The target was a diguanylate cyclase from Bacteroidota, possibly a single domain of it.

Target sequence: MKSEQYKEALGQIETLIEEETDLIAGLSNIAAILHNSFKFWWTGFYLVKSENERDVLVVGPFQGPVACNRIQNGKGICGTAWKTKGTIIVDNVHEVENHIACSEESKSEIVVPLISDNVVVGVLDVDSERFSCFNEVDQQYLEQISQLITKKLWS

Starting minibinder, the first reference: MDILEYVRSNPEFKDYRPIIYMKRSIGGKQLRGIVLAPKDDDDDDDSPYLVVYFDPDNKEVDRIRQ

This is the structural model for those sequences.
């Protein structure tokens, strides 16, 4: 069952980051745990960075094929999760206006904002080669993982 | 009625365009949603989006500006 797989992954993540204080080390191994546990097409993070007096999502640690380096606020699924401060599940990425196709093999996607002190500091982005791969179970557990991430690695 | 037709026929949304058809679980219920961006969005980062939520019978149950 997918929920049992998430519980096992969550336990591994909790153990991994219990004493970890480095953001890159933590996020790199979390992406690896999730990617290998579920055989996702792409699993990784984008982090909010300030560039030229503007905030932008810049790709952080990830597993999977080459991705876009930068995503603007409100653009694409990741940029929209950032702007709306909420998880977005898309059953078919072809139903997204101005979809940023960083990988042509992606068909469905879930994006979970990383929120610290009511500020979005990044997103957890997961892509599948199958349509309709993600539902409320993925949202439940990936949101728990994102909360653990921000609690341990952002304060 | 189709949720896209509902949005496009409702004058309250005339200044918006749908950009994402999505799902989101709220309070243990999985809702369908449409994210609406302002028409003529010239990359103004401060312009709010509107998220409109629908129940399984395609009836609007909430809308939130973000």

All structures and binding effects here came from computation, not experiment.

## Variant 1: K23R

Edited by K23R, the binder was predicted to bind the target less strongly. Lys23, on binder strand 1, shared a backbone hydrogen bond with target Ile89, formed a salt bridge with Asp91 and hydrogen-bonded to the Phe134 backbone. Arginine kept all three and gave up only the packing against Asp91, a difference too small to explain the result clearly. Lys23 stayed.

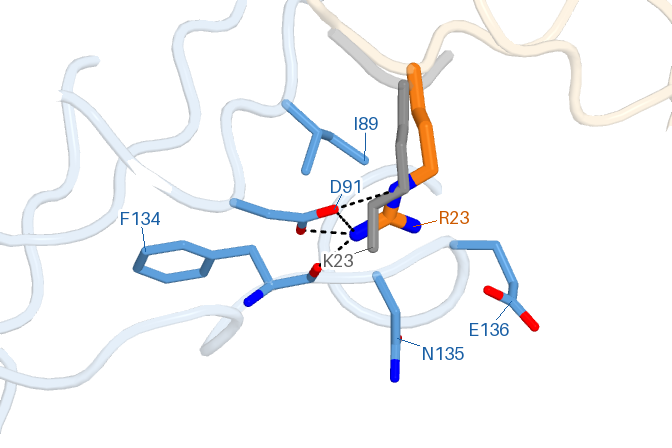
K23R near target Ile89, Asp91 and Phe134, with the old side chain gray, the new one orange and target residues blue. Only one of the repeated predictions is pictured each time, with dashes for its possible hydrogen bonds; the text counts only contacts that most of the models share.

## Variant 2: V35L+S47E+P48E+Y49P

The V35L+S47E+P48E+Y49P variant was expected to bind far less avidly than the reference. Binder Val35 had rested on target Thr80, and binder Tyr49 on target Gly74 and Lys83, but the new complex could not be modelled reliably. Proline removed the ring at position 49 and may have distorted strand 3, although no mutation could be blamed individually. All four were dropped.

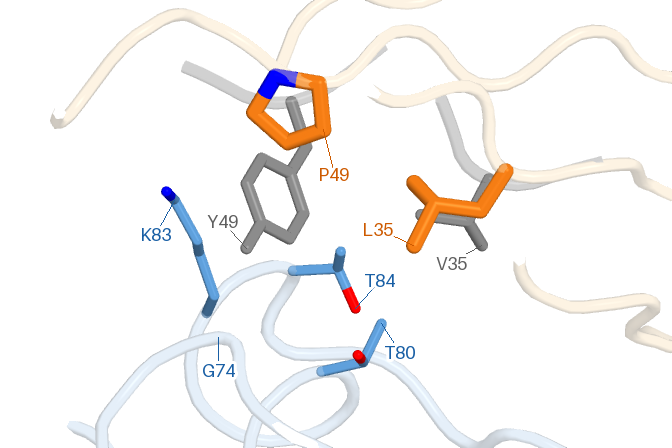
Y49P and V35L with target Gly74, Thr80, Lys83 and Thr84.

## Variant 3: Q30F

With Q30F present, the binder's hold on the target was predicted to tighten. Gln30, on binder strand 2, had only grazed target Asn135 and Glu136, whereas phenylalanine lay against both and against Ile89. Burying this patch under a ring probably outweighed small losses elsewhere, including the hydrogen bond from binder Lys23 to target Phe134. This variant became the reference.

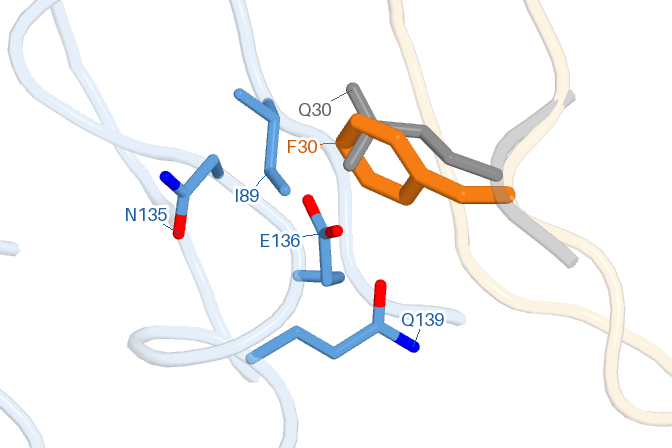
Q30F with target Ile89, Asn135, Glu136 and Gln139.

## Variant 4: R17K+Q66N

Introduced into the binder, R17K+Q66N left the computed affinity about the same. Unlike binder Arg17, lysine made no salt bridge with target Glu97, but it also avoided the like charge of Lys75, so the effects may have cancelled. On strand 4, binder Asn66 still leaned on target Thr84, without glutamine's hydrogen bond to its backbone. Neither mutation was kept.

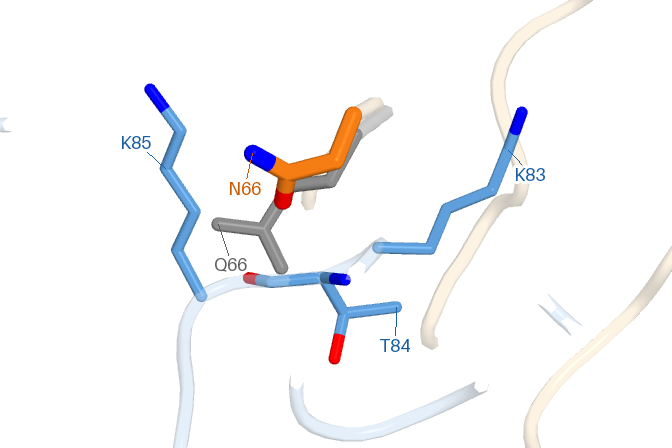
Q66N beside target Lys83, Thr84 and Lys85.

## Variant 5: S47E

Once edited by S47E, the binder was expected to bind about as strongly. This loop residue hydrogen-bonded to target Lys83 through its backbone, which glutamate supplied just as serine had. The added charge formed no salt bridge, and Ser47 was retained.

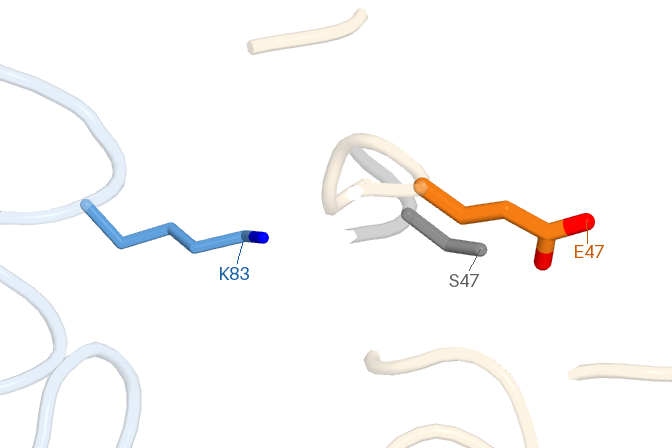
S47E beside target Lys83.

## Variant 6: F30S+V35H

The F30S+V35H variant was predicted to bind far less avidly than the reference, and no dependable binding geometry emerged. Serine removed the ring covering target Ile89, Asn135 and Glu136, while histidine put a larger, polar group where valine had met target Thr80. Either strand 2 mutation could have spoiled nonpolar packing. Both were discarded.

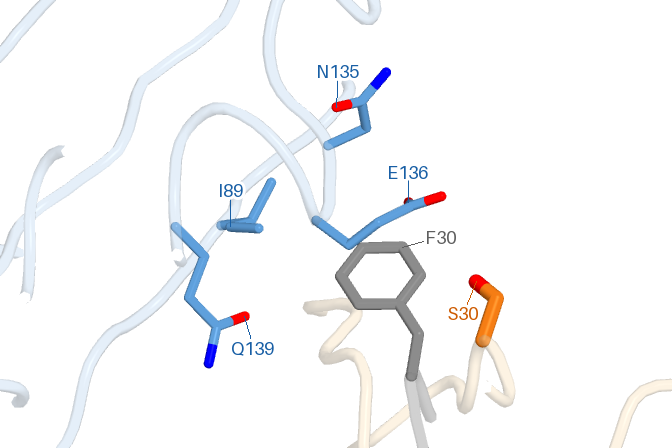
F30S with target Ile89, Asn135, Glu136 and Gln139.

## Variant 7: I20M+S25V

With I20M+S25V in place, the binder's modelled grip held steady. On strand 1, Met20 occupied isoleucine's site among target Ile77, Thr80, Ile88 and Val96 and also reached Val90. Binder Val25 kept the backbone hydrogen bond to target Gln139 and added packing against Glu136 and Gln139. The extra contacts brought no evident benefit, and the reference stood.

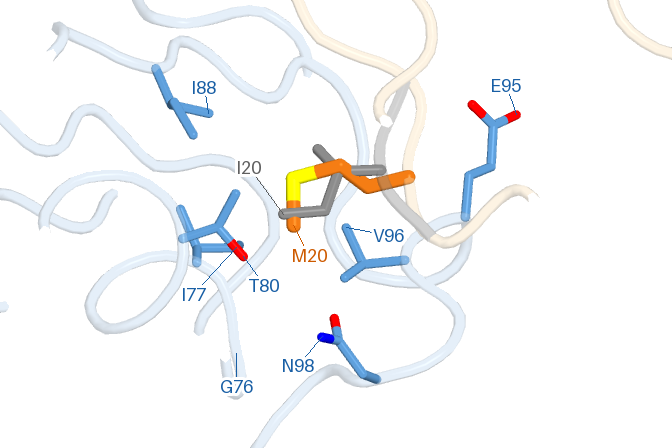
I20M among target Ile77, Thr80, Ile88 and Val96.

## Variant 8: F30Y

Introducing F30Y conserved the predicted affinity. Tyrosine covered target Ile89, Asn135 and Glu136 as phenylalanine had, and its hydroxyl found no hydrogen-bond partner on the target. The ring seemed to be the useful part, and binder Phe30 stayed.

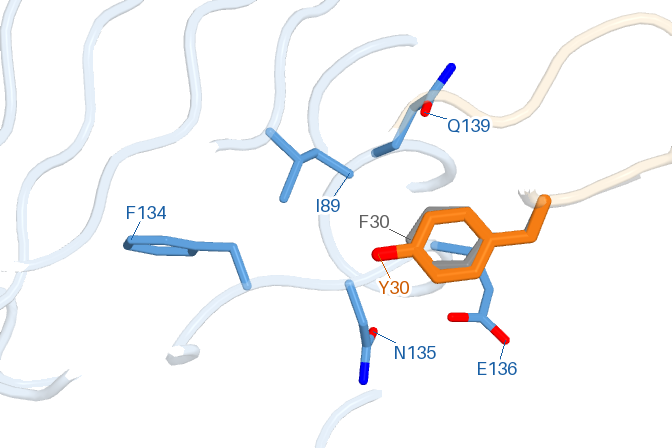
F30Y with target Ile89, Asn135 and Glu136.

## Variant 9: K23R+P48L

Carrying K23R+P48L, the binder was computed to bind about as strongly as before. Its Arg23 preserved the bonds to target Ile89 and Asp91, trading packing on them for a hydrogen bond to the Phe134 backbone. In the binder loop, Leu48 lost proline's faint contact with target Lys83, while Ser47 gained a hydrogen bond to that lysine. Neither mutation went forward.

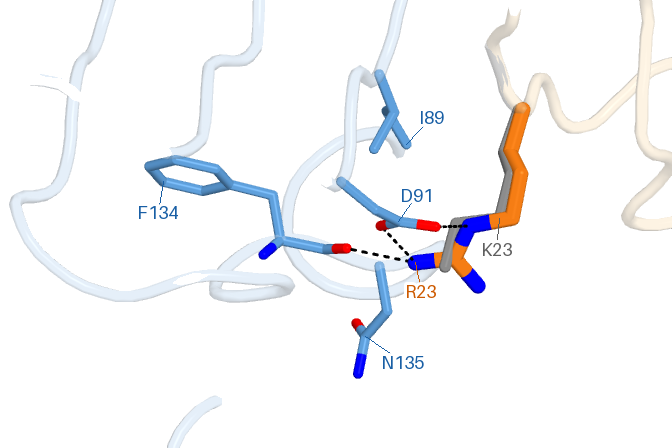
K23R with target Ile89, Asp91, Phe134 and Asn135.

## Variant 10: D46T

The D46T variant was expected to bind about as well as the reference. Aspartate and threonine alike only brushed target Lys83, suggesting that the charge at this loop position mattered little. Neighbouring binder Asp45 gained contact with target Asn73, to no apparent effect. Asp46 was kept.

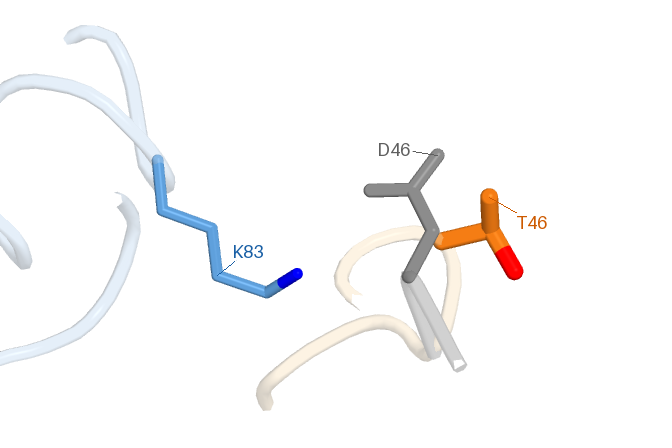
D46T near target Lys83.

## Variant 11: Y49F+Q66S

Provided Y49F+Q66S was present, the binder's hold was predicted to tighten. On strand 3, Phe49 lost tyrosine's hydrogen bond to the target Gly74 backbone but still lay across Gly74, Thr80, Lys83 and Thr84. Binder Ser66 touched target Thr84 without glutamine's hydrogen bond, and binder Arg24 lost its bonds to target Thr84 and Gly86.

These losses did not explain the gain. Phenylalanine may have been cheaper to bury, and binder Arg17 no longer sat near the like charge of target Lys75, but neither mutation was tested alone. Both entered the reference.

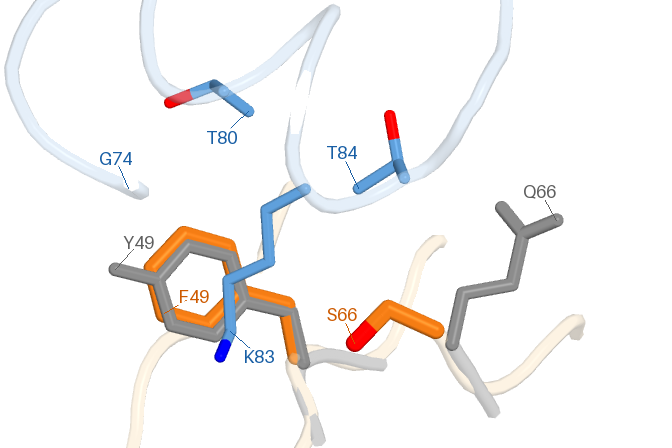
Y49F and Q66S with target Gly74, Thr80, Lys83 and Thr84.

## Variant 12: I19E+F30Y

Introduced together, I19E+F30Y compromised the computed affinity. On binder strand 1, Glu19 kept the backbone pairing with target Glu97 and gained a hydrogen bond to Asn98, but lost isoleucine's packing against Glu97. The salt bridge from binder Arg17 to Glu97 also disappeared. Since Tyr30 kept the ring's contacts and had been neutral earlier, placing an acid beside Glu97 was the likelier cause. The pair was rejected.

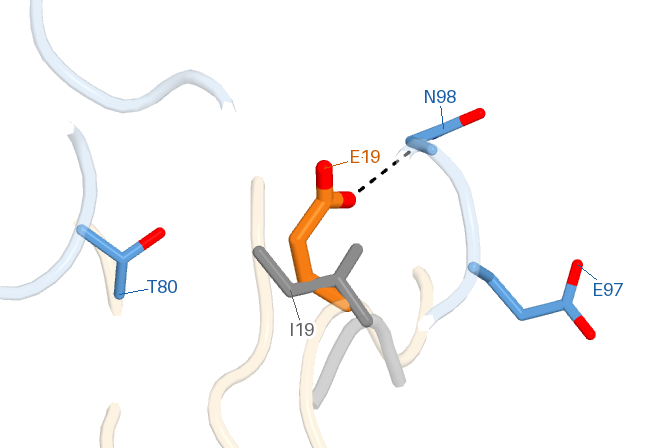
I19E with target Thr80, Glu97 and Asn98.

## Variant 13: I19L+Y21W+M22L+R24K

Edited by I19L+Y21W+M22L+R24K, the binder was predicted to bind far less strongly. Along strand 1, Leu19 preserved the contacts with target Glu97 and Asn98, and Leu22 the contact with target Ile88. However, binder Trp21 scarcely reached target Glu95, where tyrosine had rested, and binder Lys24 lost arginine's packing against target Gly86. Those two losses were plausible contributors, though neither was isolated. Nothing was carried forward.

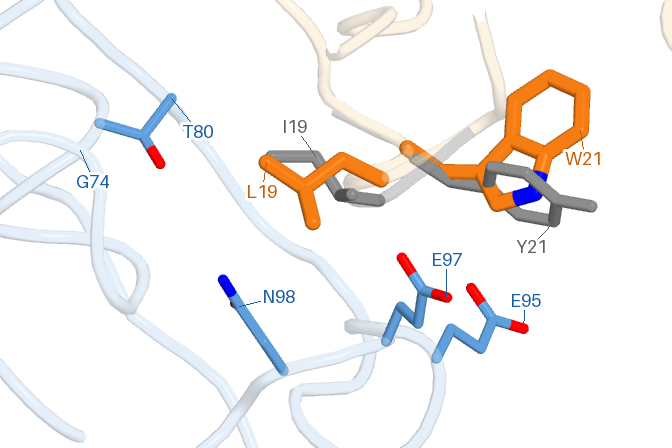
I19L and Y21W with target Glu95, Glu97 and Asn98.

## Variant 14: Y21Q+M22V

The Y21Q+M22V variant was expected to bind less avidly than the reference. Binder Gln21 gave up tyrosine's packing against target Glu95 and merely skimmed Ile89 and Val90, while binder Val22 still met target Ile88. Losing the Glu95 contact again looked costly, but Met22 had also been replaced both times and could have mattered too. The reference was unchanged.

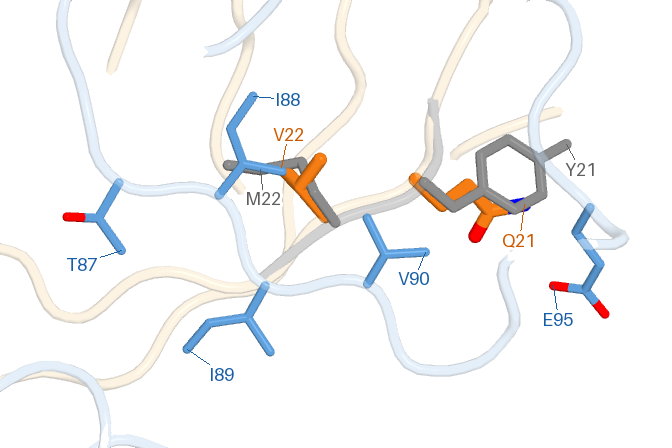
M22V and Y21Q with target Ile88, Ile89, Val90 and Glu95.

## Variant 15: D45P

With D45P present, the binder's hold was computed to stay about the same. Its Asp45 had no lasting target contact in the reference, whereas proline made a backbone hydrogen bond to target Lys83. Such a bond in a peripheral loop may have been worth little against competing water. The mutation was not adopted.

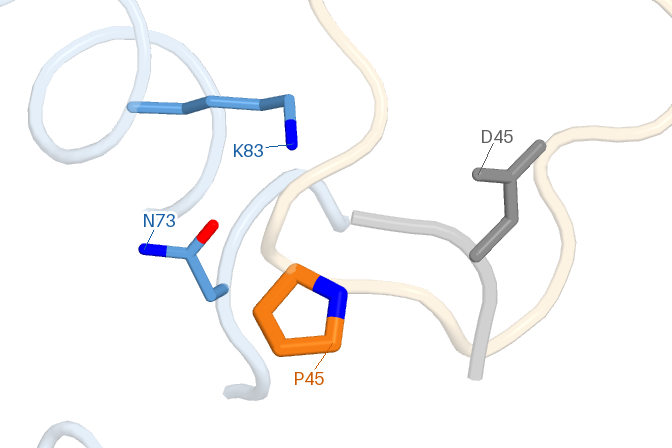
D45P near target Asn73 and Lys83, with the old binder laid onto the new pose.

## Variant 16: I3R+Y21P+S25L+V35I

Introduced into the binder, I3R+Y21P+S25L+V35I improved the predicted affinity. Leu25 kept serine's backbone hydrogen bond to target Gln139 and added packing against Gln139 and Gln140. Binder Ile35 extended valine's contact with target Thr80 to Ile88. Binder Pro21 still rested on target Glu95, so that contact needed no aromatic ring, and position 3, in helix 1, remained off the interface.

Nearby, binder Ile20 regained contact with target Ile88, and binder Lys23 and Arg24 bonded to the backbones of target Phe134 and Thr87, respectively. Fuller nonpolar packing and a better-seated strand 1 were plausible causes, with no single mutation earning the credit. All four joined the reference.

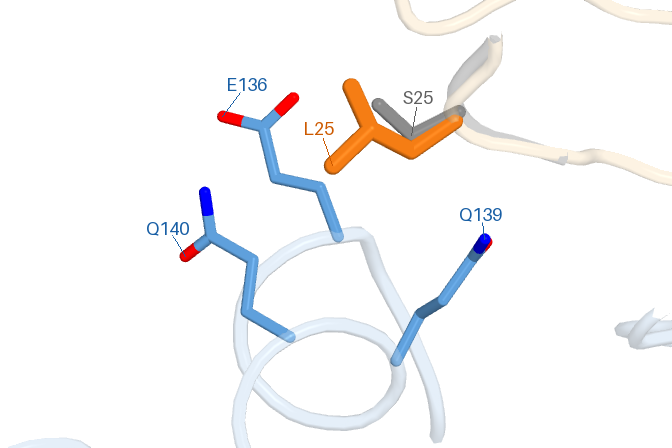
S25L with target Glu136, Gln139 and Gln140.

## Variant 17: K23R+K59R

After editing by K23R+K59R, the binder was expected to bind about as strongly. Its Arg23 reproduced lysine's polar bonds to target Ile89, Asp91 and Phe134, without the packing against the first two. Binder loop position 59 made no stable target contact with either side chain. Both lysines stayed.

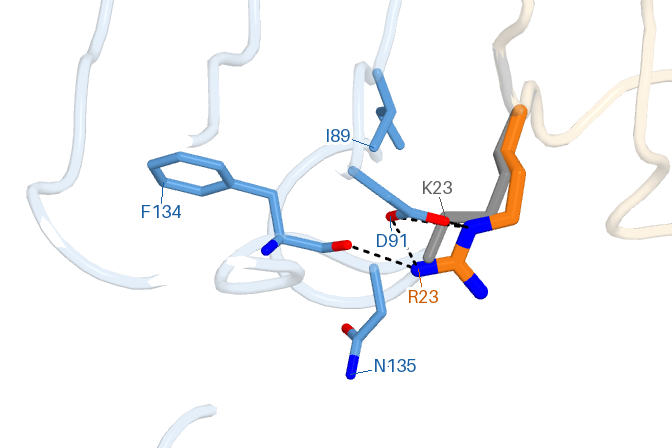
K23R beside target Ile89, Asp91, Phe134 and Asn135.

## Variant 18: K23R

The K23R variant was predicted to bind about as well as the reference. Arginine again kept the salt bridge to target Asp91 and the hydrogen bonds to Ile89 and Phe134 while shedding packing. The same mutation had been unfavourable in the starting binder, so its effect apparently depended on the surrounding sequence, in a way the contacts did not reveal. Lys23 was retained.

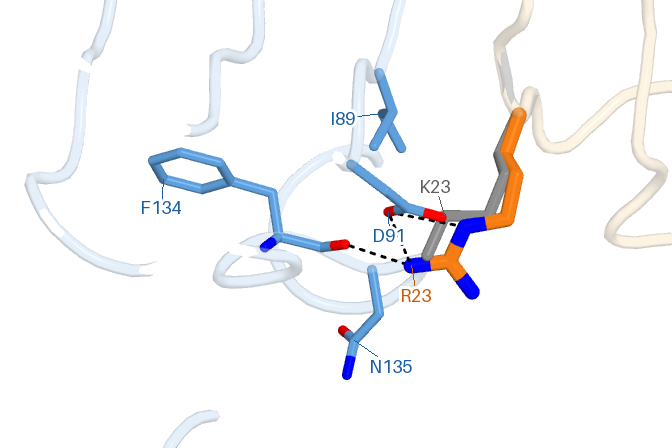
K23R alone, with target Ile89, Asp91, Phe134 and Asn135.

## The final design and what the target wants

The best design was variant 16, which carried I3R+Y21P+S25L+Q30F+V35I+Y49F+Q66S relative to the start. It was predicted to bind far better than the starting binder, and its interface was modelled with confidence.

Final sequence: MDRLEYVRSNPEFKDYRPIIPMKRLIGGKFLRGIILAPKDDDDDDDSPFLVVYFDPDNKEVDRIRS

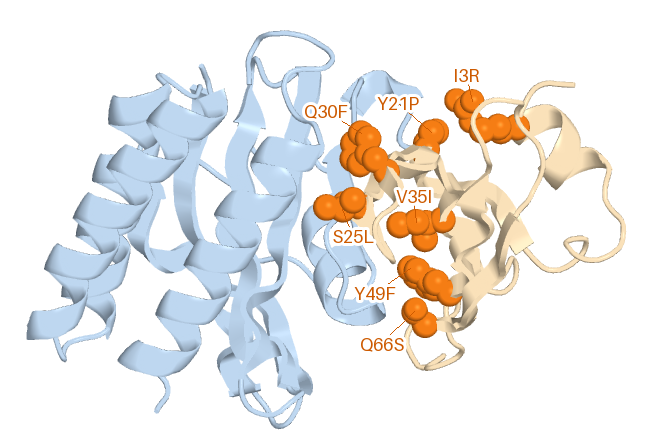
The whole final complex, with the target pale blue, the binder pale orange and side chains that differ from the start as orange spheres.

The predictions favoured a binder whose first strand paired with the target backbone, through position 19 at target Glu97 and position 23 at target Ile89. Nonpolar binder residues Ile20, Met22 and Ile35 covered target Ile77, Thr80, Ile88 and Val96. Basic side chains met the flanking acids: binder Arg17 with target Glu97, and binder Lys23 and Arg32 with target Asp91. Arginine at position 23 never improved on lysine.

The clearest single preference was an aromatic ring at binder position 30, over target Ile89, Asn135 and Glu136. Other choices were favoured within combinations: Phe49 across target Gly74, Thr80, Lys83 and Thr84, paired with a small Ser66, and Leu25 against target Gln139 and Gln140, alongside Ile35. At binder position 21, either tyrosine or proline maintained packing with target Glu95.

The predictions disfavoured combinations that put an acid at binder position 19, lost the Glu95 contact while replacing Met22, made positions 30 and 35 polar, or included proline at 49. Mutations in the binder loop from 45 to 48 were otherwise about neutral. Overall, the modelled gains tended to go with nonpolar side chains on the strands, while extra hydrogen bonds at the periphery offered little.